# Recognizing a YCII-related domain with a helical minibinder

How can a helical protein hold a surface that mixes charge, nonpolar side chains and exposed backbone? This site, on a YCII-related domain-containing protein from Auriculariales, posed that problem: it brought together arginines on a helix, nonpolar strand residues and a loop with accessible peptide groups.

Target sequence: MSLPPVTNYLVVAYDVPDSKRPVHREEHLAGAKAAHDDGRLPVAGAMFDEGATKMIGSTMLFKAESLEAVRKIIESDPYYINGVWDKERITILPFFRGY

Starting binder, 92 residues: LKALKKLIRKGRRLLFEDHDDEELKQLFEYNKNRVLAAVEKGSPEAVEALKRFKAAVENAGKFLGVDVNEAEDEEDGESFEELFEEALAEIQ

Modelled complex:
């Protein structure tokens, strides 16, 4: 029996307008740090508007066994649960790094 | 550029003396470098860059629970807002 393949999944999630991101950020960052330290979240960060003044979303790169595994992680995130992210503007896709 | 440098130092102190936040530090440095570069080149966009620096610091403060325009921890008695107005006058 071979081990399941692990690949990268890119997540891009935009905030709702005037989101409560500041209220939930500490809890979100704690979960993100734990996942990063465990090697399953090599890249994570906030997206800013074009002027680089305001957070408008999140980008994350997960190592996981499936898209569905990543979806469950996203749906358990404080930003998802508390409506910081616009649930209609979350993209989860396989991602193959060229560098 | 005495007032601009004081503004930058005060913003950095207000946001990061008691906080270690990588995303907000990068936001701060990006906006700082943009205004400094615009001023050095004599760019007509230096005023816009300075206004964006002020907005970025204010927004970062919201995440850290710091109202940068109302903060009582003042060095040399000048507020962040006063330093902004002085810096704005300097680059015009």
């Amino acid at each position: 029996m071979s081990l399941p393949p692990v690949t990268n999944y890119l997540v891009v999630a935009y905030d709702v307008p005037d989101s409560k991101r500041p209220v939930h950020r500490e809890e979100h960052l704690a979960g993100a740090k734990a996942a990063h330290d465990d090697g399953r979240l090599p890249v994570a960060g906030a997206m800013f508007d074009e002027g680089a003044t305001k957070m408008i979303g999140s980008t994350m790169l997960f190592k996981a066994e499936s898209l569905e595994a990543v979806r469950k992680i996203i749906e358990s995130d404080p930003y998802y649960i508390n409506g910081v992210w616009d649930k209609e503007r979350i993209t989860i896709l396989p991602f193959f790094r060229g560098y | 550029l005495k007032a601009l440098k004081k503004l930058i130092r005060k913003g950095r102190r207000l946001l990061f003396e008691d906080h270690d936040d990588e995303e907000l530090k990068q936001l701060f440095e990006y906006n700082k470098n943009r205004v400094l570069a615009a001023v050095e080149k004599g760019s007509p966009e230096a005023v816009e860059a300075l206004k964006r620096f002020k907005a970025a610091v204010e927004n970062a403060g919201k995440f850290l629970g710091v109202d940068v325009n109302e903060a009582e921890d003042e060095e040399d008695g000048e507020s962040f807002e006063e330093l902004f107005e002085e810096a704005l006058a300097e680059i015009q």

All structures were predicted, and every verdict on binding was computed from them rather than measured. Each round mutated the parent sequence, meaning the best design so far, and only a variant that surpassed it was carried forward.

## Round 1: N59Q

For the N59Q variant, the predicted interface was weaker. In binder helix 3, N59 had hydrogen-bonded to the backbone of target T53, whereas glutamine only grazed T53 and K54. The extra methylene probably carried the amide out of bonding position.

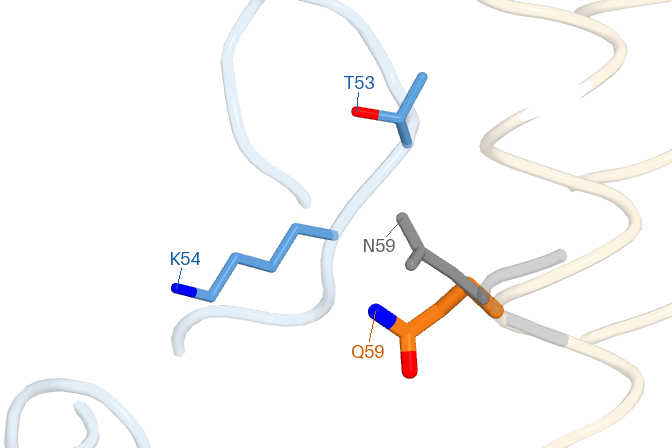
N59Q beside target T53 and K54, with the old side chain gray, the new one orange and target residues blue. Throughout, dashed lines are the polar contacts of just the one model drawn; a bond that most other predictions lack is treated as absent in the text.

## Round 2: E23G

Grafting E23G onto the parent sequence greatly loosened its predicted grip. From binder helix 2, E23 had formed a salt bridge with target R25, rested against G45 and A46, and hydrogen-bonded to the A46 backbone. Glycine offers no side chain and tends to destabilize helices; the variant could not be placed reliably.

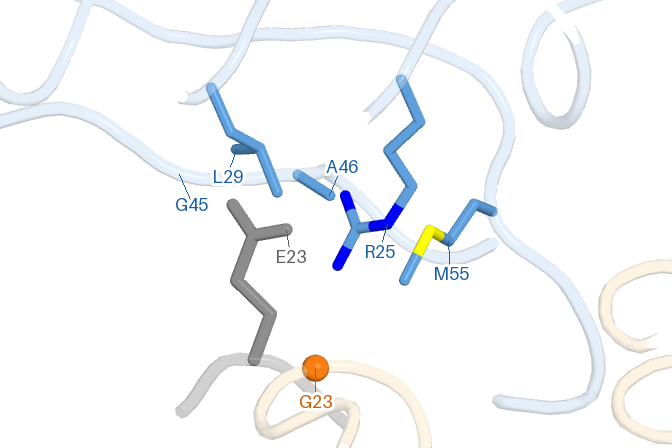
E23G with target R25, G45 and A46.

## Round 3: D21S, L27I, F63N

With D21S, L27I and F63N, predicted binding deteriorated. Serine lost the salt bridge from binder loop residue D21 to target R25, and isoleucine kept target F48 but exchanged A52 for T53 and M55. Binder F63 had covered target R21, P22, R25 and M55; asparagine retained only P22 and bonded to the S19 backbone. Binder E23 gained a salt bridge to target R21 but lost its backbone bond. No single mutation could be blamed.

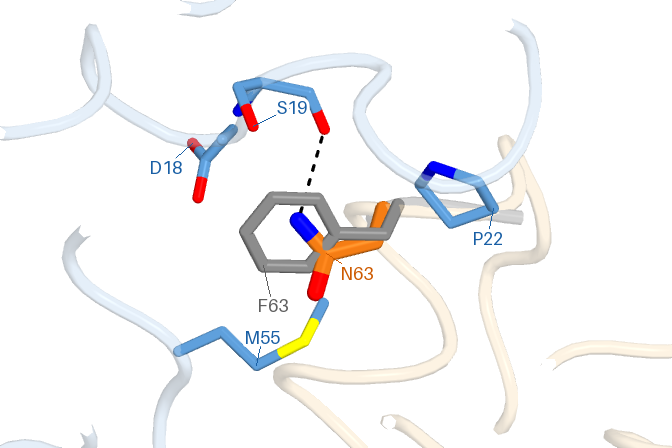
F63N near target S19, P22 and M55, with the old binder laid onto the new pose.

## Round 4: K62E, F63E

The K62E, F63E variant was predicted to outperform the parent sequence and replaced it. In binder helix 3, E62 settled against target P22, which lysine had only brushed. E63 preserved the phenylalanine's contacts and added a salt bridge to target R25. More negative charge plausibly suited the target's arginines, although the mutations were not separated.

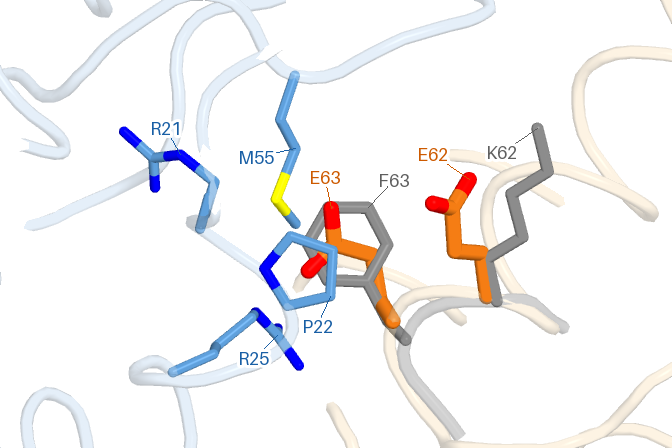
K62E and F63E with target R21, P22, R25 and M55.

## Round 5: N59Y

For N59Y, the modelled interface was far weaker. Tyrosine lay against target K54 and M55, abandoning the backbone bond to T53. Binder R52, A56 and E62 also lost contacts, suggesting that the ring displaced helix 3.

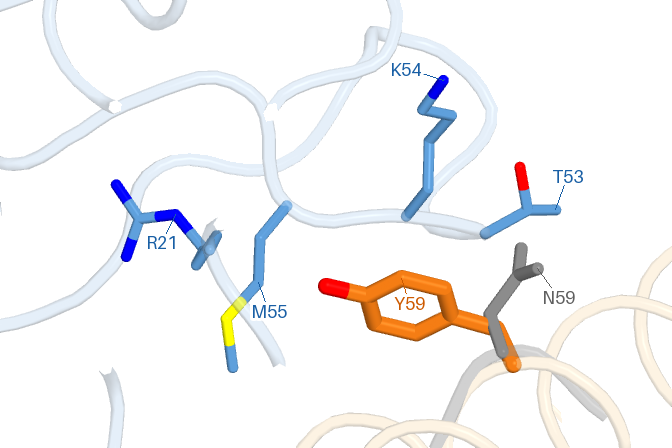
N59Y with target T53, K54 and M55.

## Round 6: A56V, E82D

Adding A56V and E82D sharply loosened the predicted grip. Binder A56, in helix 3, had sat against target T53, while E82, in helix 4, had no lasting target contact. No trustworthy complex emerged. Crowding by valine was the likelier cause, but this pair could not establish it.

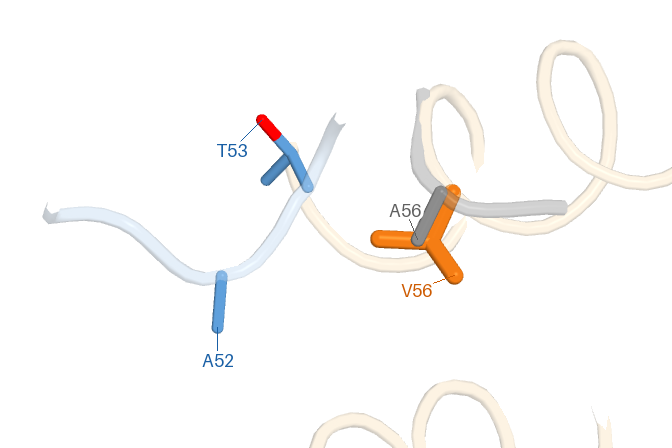
A56V with target A52 and T53.

## Round 7: N59R

With N59R, computed binding deteriorated severely, and the binder's placement became uncertain. A long cation had replaced the short amide bonded to target T53. Excess length, or repulsion from target K54, may have been responsible.

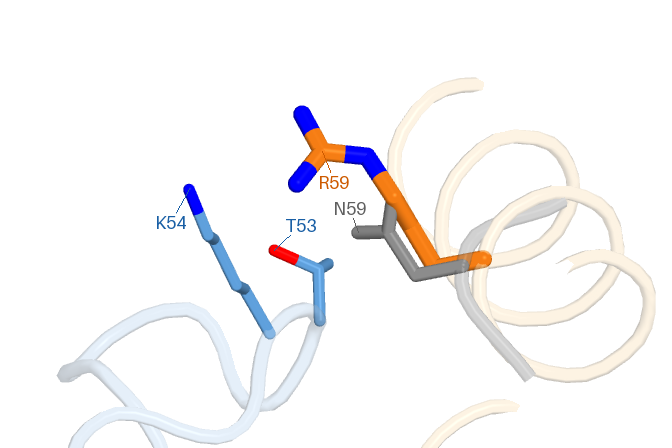
N59R with target T53 and K54.

## Round 8: L27R

Against the target, L27R was predicted to perform far worse than the parent sequence. Leucine in binder helix 2 had nestled against target F48 and A52. Arginine gave no dependable binding geometry, plausibly because this nonpolar patch could not compensate a buried charge.

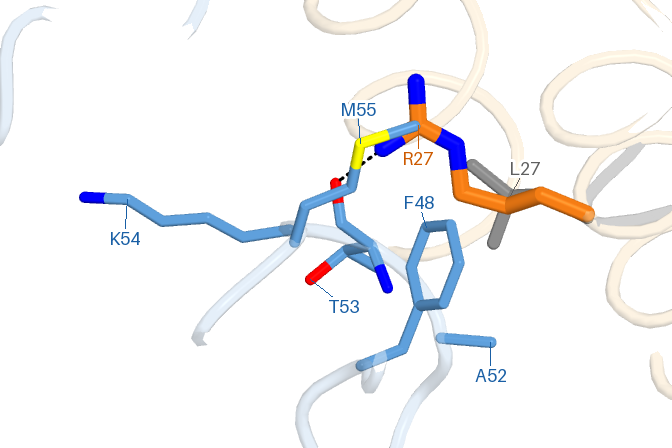
L27R with target F48, A52 and M55.

## Round 9: R52K, N59S, E63D

For R52K, N59S and E63D together, the predicted interface was much weaker. In binder helix 3, K52 still met target T53 but lost G51, and S59 preserved the backbone bond to T53 without the surrounding packing. D63 lost the salt bridge to target R25 and only skimmed P22 and M55. All the replacements were shorter, so insufficient reach was a plausible shared cause.

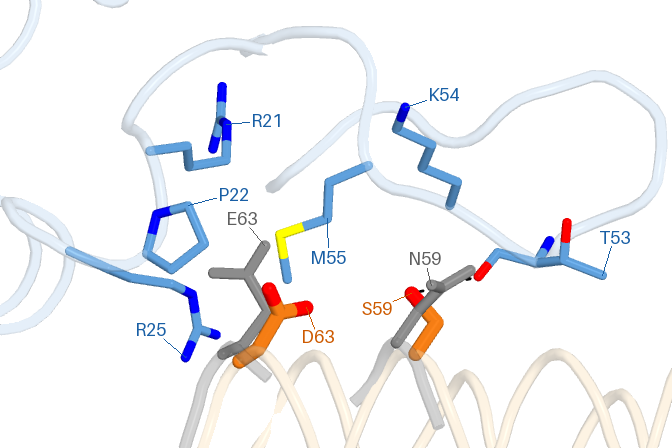
E63D and N59S with target R25, T53 and M55.

## Round 10: L27M

Grafting L27M onto the parent sequence improved its predicted grip, and the mutation was retained. Methionine kept target F48 and A52 and also reached T53. Its flexible, unbranched chain apparently fitted the patch well enough to offset lost contacts from binder R52 to target G51 and binder A55 to target T53.

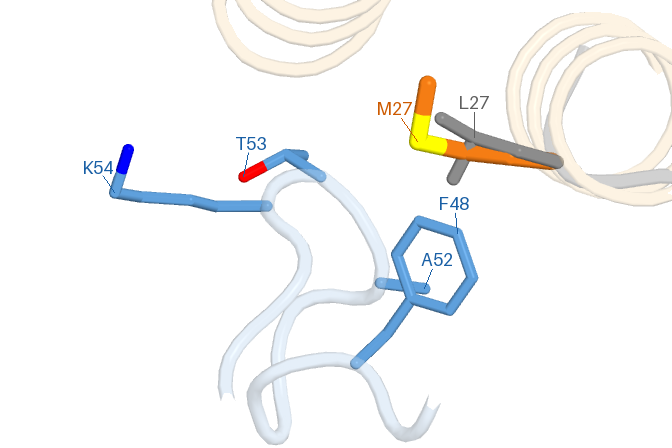
L27M with target F48, A52 and T53.

## Round 11: I91V

With I91V, predicted binding persisted essentially unchanged, so I91 stayed. Neither side chain, at the end of binder helix 4, engaged the target consistently.

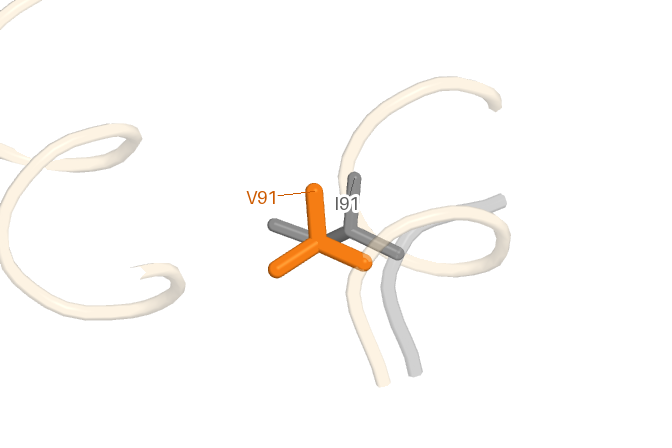
I91V, with no target residue close enough to draw.

## Round 12: A56Q, E62F

The A56Q, E62F variant performed far worse than the parent sequence in the predictions. Binder Q56 still touched target T53, and F62 still touched target P22. However, binder E23 and E63 lost target M55, and E63 lost its packing against R25. Added bulk may have shifted the binder, and the lost charge may also have mattered.

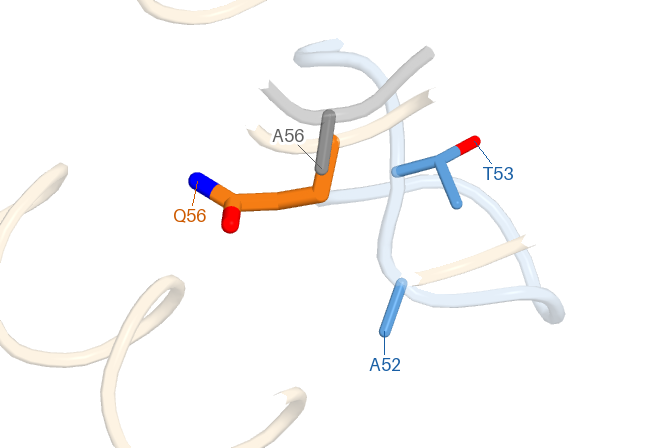
A56Q with target A52 and T53.

## Round 13: A56V

For A56V alone, the computed interface was far weaker. Valine remained against target T53, but binder E63 no longer lay along target R25. Together with rounds 6 and 12, this suggested that position 56 had little room for anything larger than alanine.

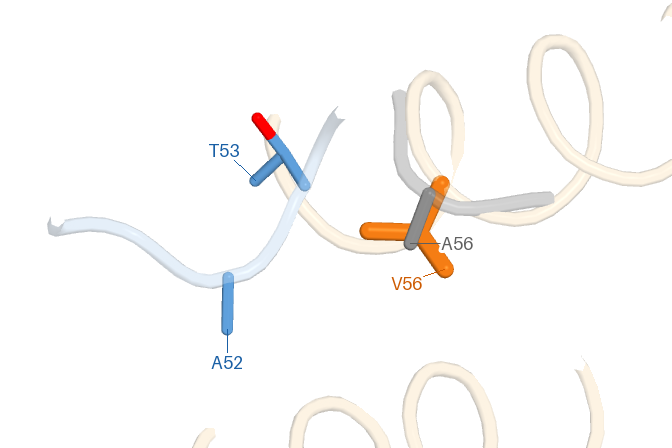
A56V with target A52 and T53.

## Round 14: E22P, A49D, V66I

Introducing E22P, A49D and V66I tightened the predicted grip, giving a new parent sequence. These binder positions lay in helix 2, helix 3 and a loop, respectively. None held a steady target contact before or after, so contacts did not explain the gain. Proline can favor the start of a helix, but its contribution was not isolated.

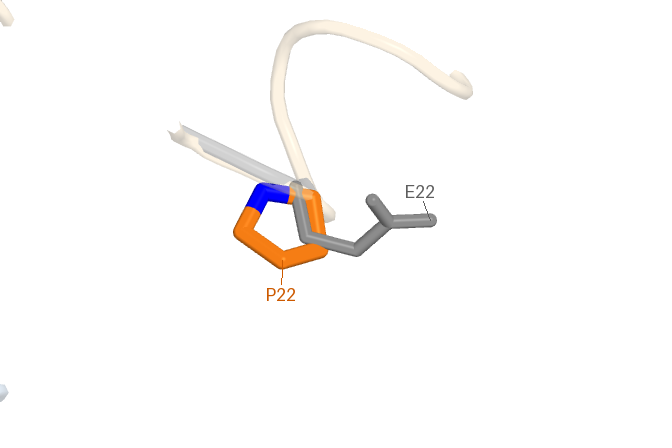
E22P, with no target residue near enough to show.

## Round 15: E23D, L24V, A55L

With E23D, L24V and A55L, predicted binding deteriorated greatly. Binder D23 kept the salt bridge to target R25 and the bond to A46, but lost G45. Binder L24 had leaned on target R25 and M55, whereas valine scarcely reached M55. Binder L55 pressed more closely on target T53. Preserving the polar bonds was apparently insufficient when the surrounding shape changed.

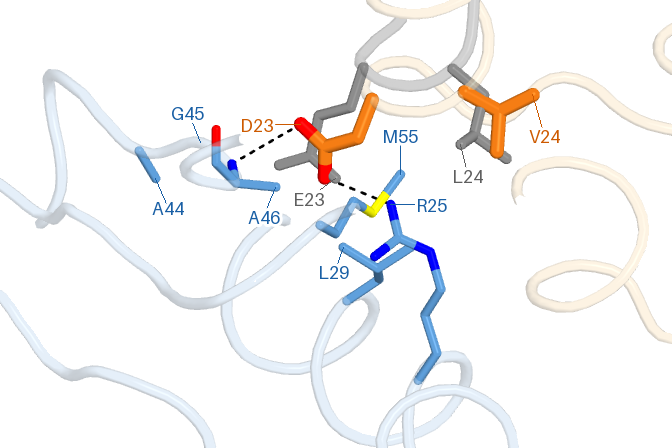
E23D and L24V with target R25, G45, A46 and M55.

## Round 16: M27F

M27F was predicted to perform far worse than the parent sequence. Phenylalanine met the same target residues, F48, A52 and T53, but binder A56 and N59 lost their packing against T53. The rigid ring may have propped helix 3 away from the target loop.

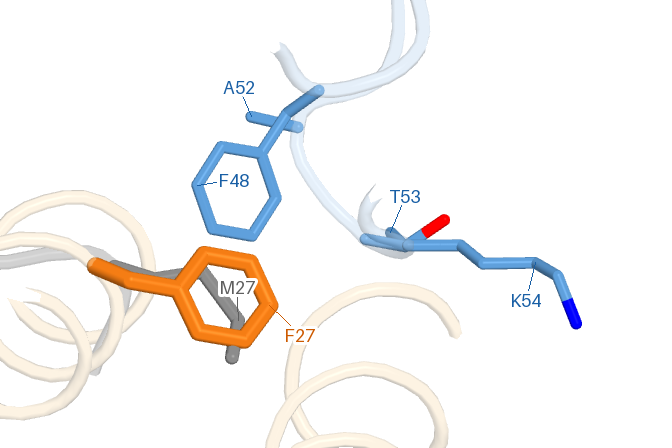
M27F with target F48, A52 and T53.

## Round 17: N31H

For N31H, the modelled interface was weaker. In binder helix 2, N31 had hydrogen-bonded to the backbone of target A52; histidine bonded to both A52 and G51. Meanwhile binder R34 lost its own bond to G51, and binder R52 left target T53. The ring seemed to gain contacts at its neighbors' expense.

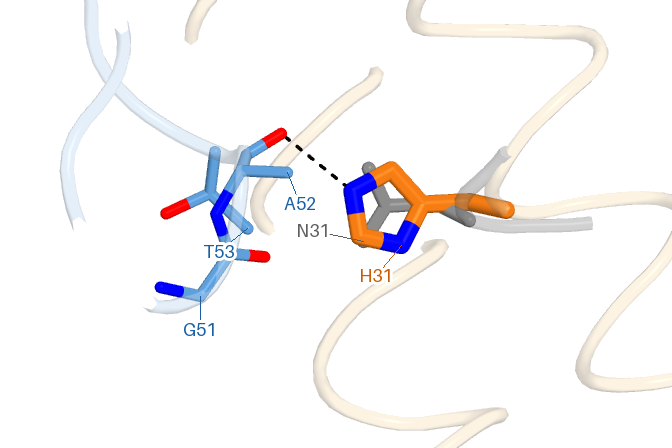
N31H with target G51, A52 and T53.

## Round 18: D21A, N31Q

Adding D21A and N31Q loosened the predicted grip. Alanine removed a salt bridge to target R25. Binder Q31 bonded to the backbone of target G51 and A52, but binder E23 lost its hold on target G45 and A46. Either the missing charge or the longer amide could have caused that shift.

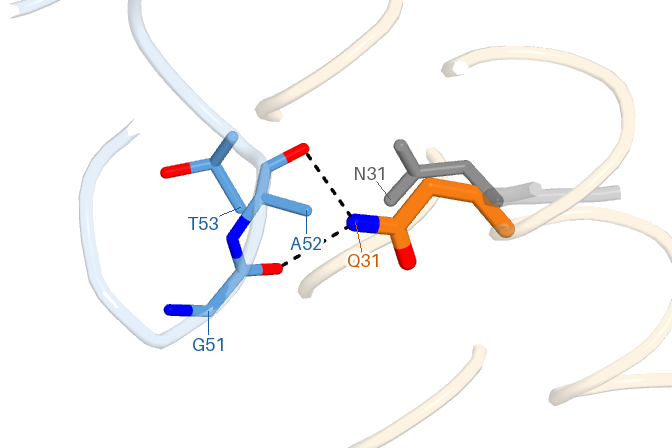
N31Q with target G51, A52 and T53.

## Round 19: E23P, L24W

With E23P and L24W, computed binding deteriorated sharply. Binder P23 touched target A46 but offered neither the salt bridge nor the hydrogen bond. Binder W24 exchanged target R25 for F48 while keeping M55, and binder M27 lost target A52 and T53. Lost polar anchoring and crowding probably both contributed.

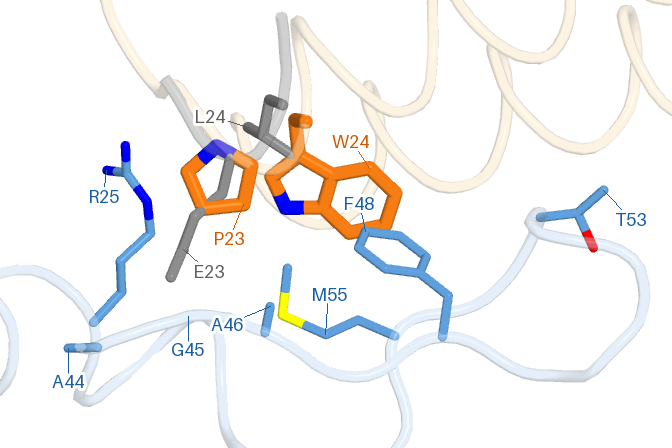
E23P and L24W with target R25, A46, F48 and M55.

## The resulting design

The best design came from round 14 and carried E22P, L27M, A49D, K62E, F63E and V66I. Its interface was modelled with confidence, and its predicted binding far exceeded that of the starting binder.

Final sequence: LKALKKLIRKGRRLLFEDHDDPELKQMFEYNKNRVLAAVEKGSPEAVEDLKRFKAAVENAGEELGIDVNEAEDEEDGESFEELFEEALAEIQ

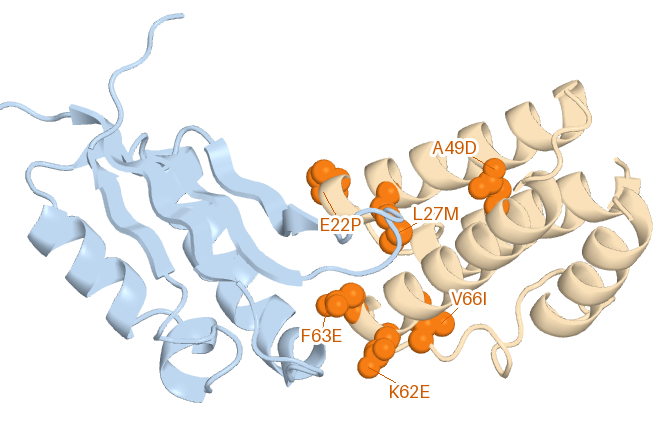
The final complex, with the target pale blue, the binder pale orange and side chains that differ from the start as orange spheres.

## What the target wanted

The predictions favored carboxylates around target R25, supplied by binder D21, E23 and E63, with E62 against target P22. At positions 23 and 63, glutamate combined charge with packing, and E23 also bonded to the backbone of target A46.

For the nonpolar surface, they favored binder L24 against target M55 and flexible M27 against target F48, A52 and T53. Along the target loop, binder R34, N31 and N59 hydrogen-bonded to the backbone of G51, A52 and T53, respectively. Binder Y30 lay against target A52, while binder R52 and the small A56 met target T53.

The predictions disfavored removing the E23 side chain, placing arginine or phenylalanine at binder position 27, and enlarging binder residues 31, 56 or 59. Variants that shortened or neutralized the acids around target R25 also fared worse, though mostly alongside other mutations. Throughout, a new contact appeared to be worth little if it cost the neighboring residues their fit.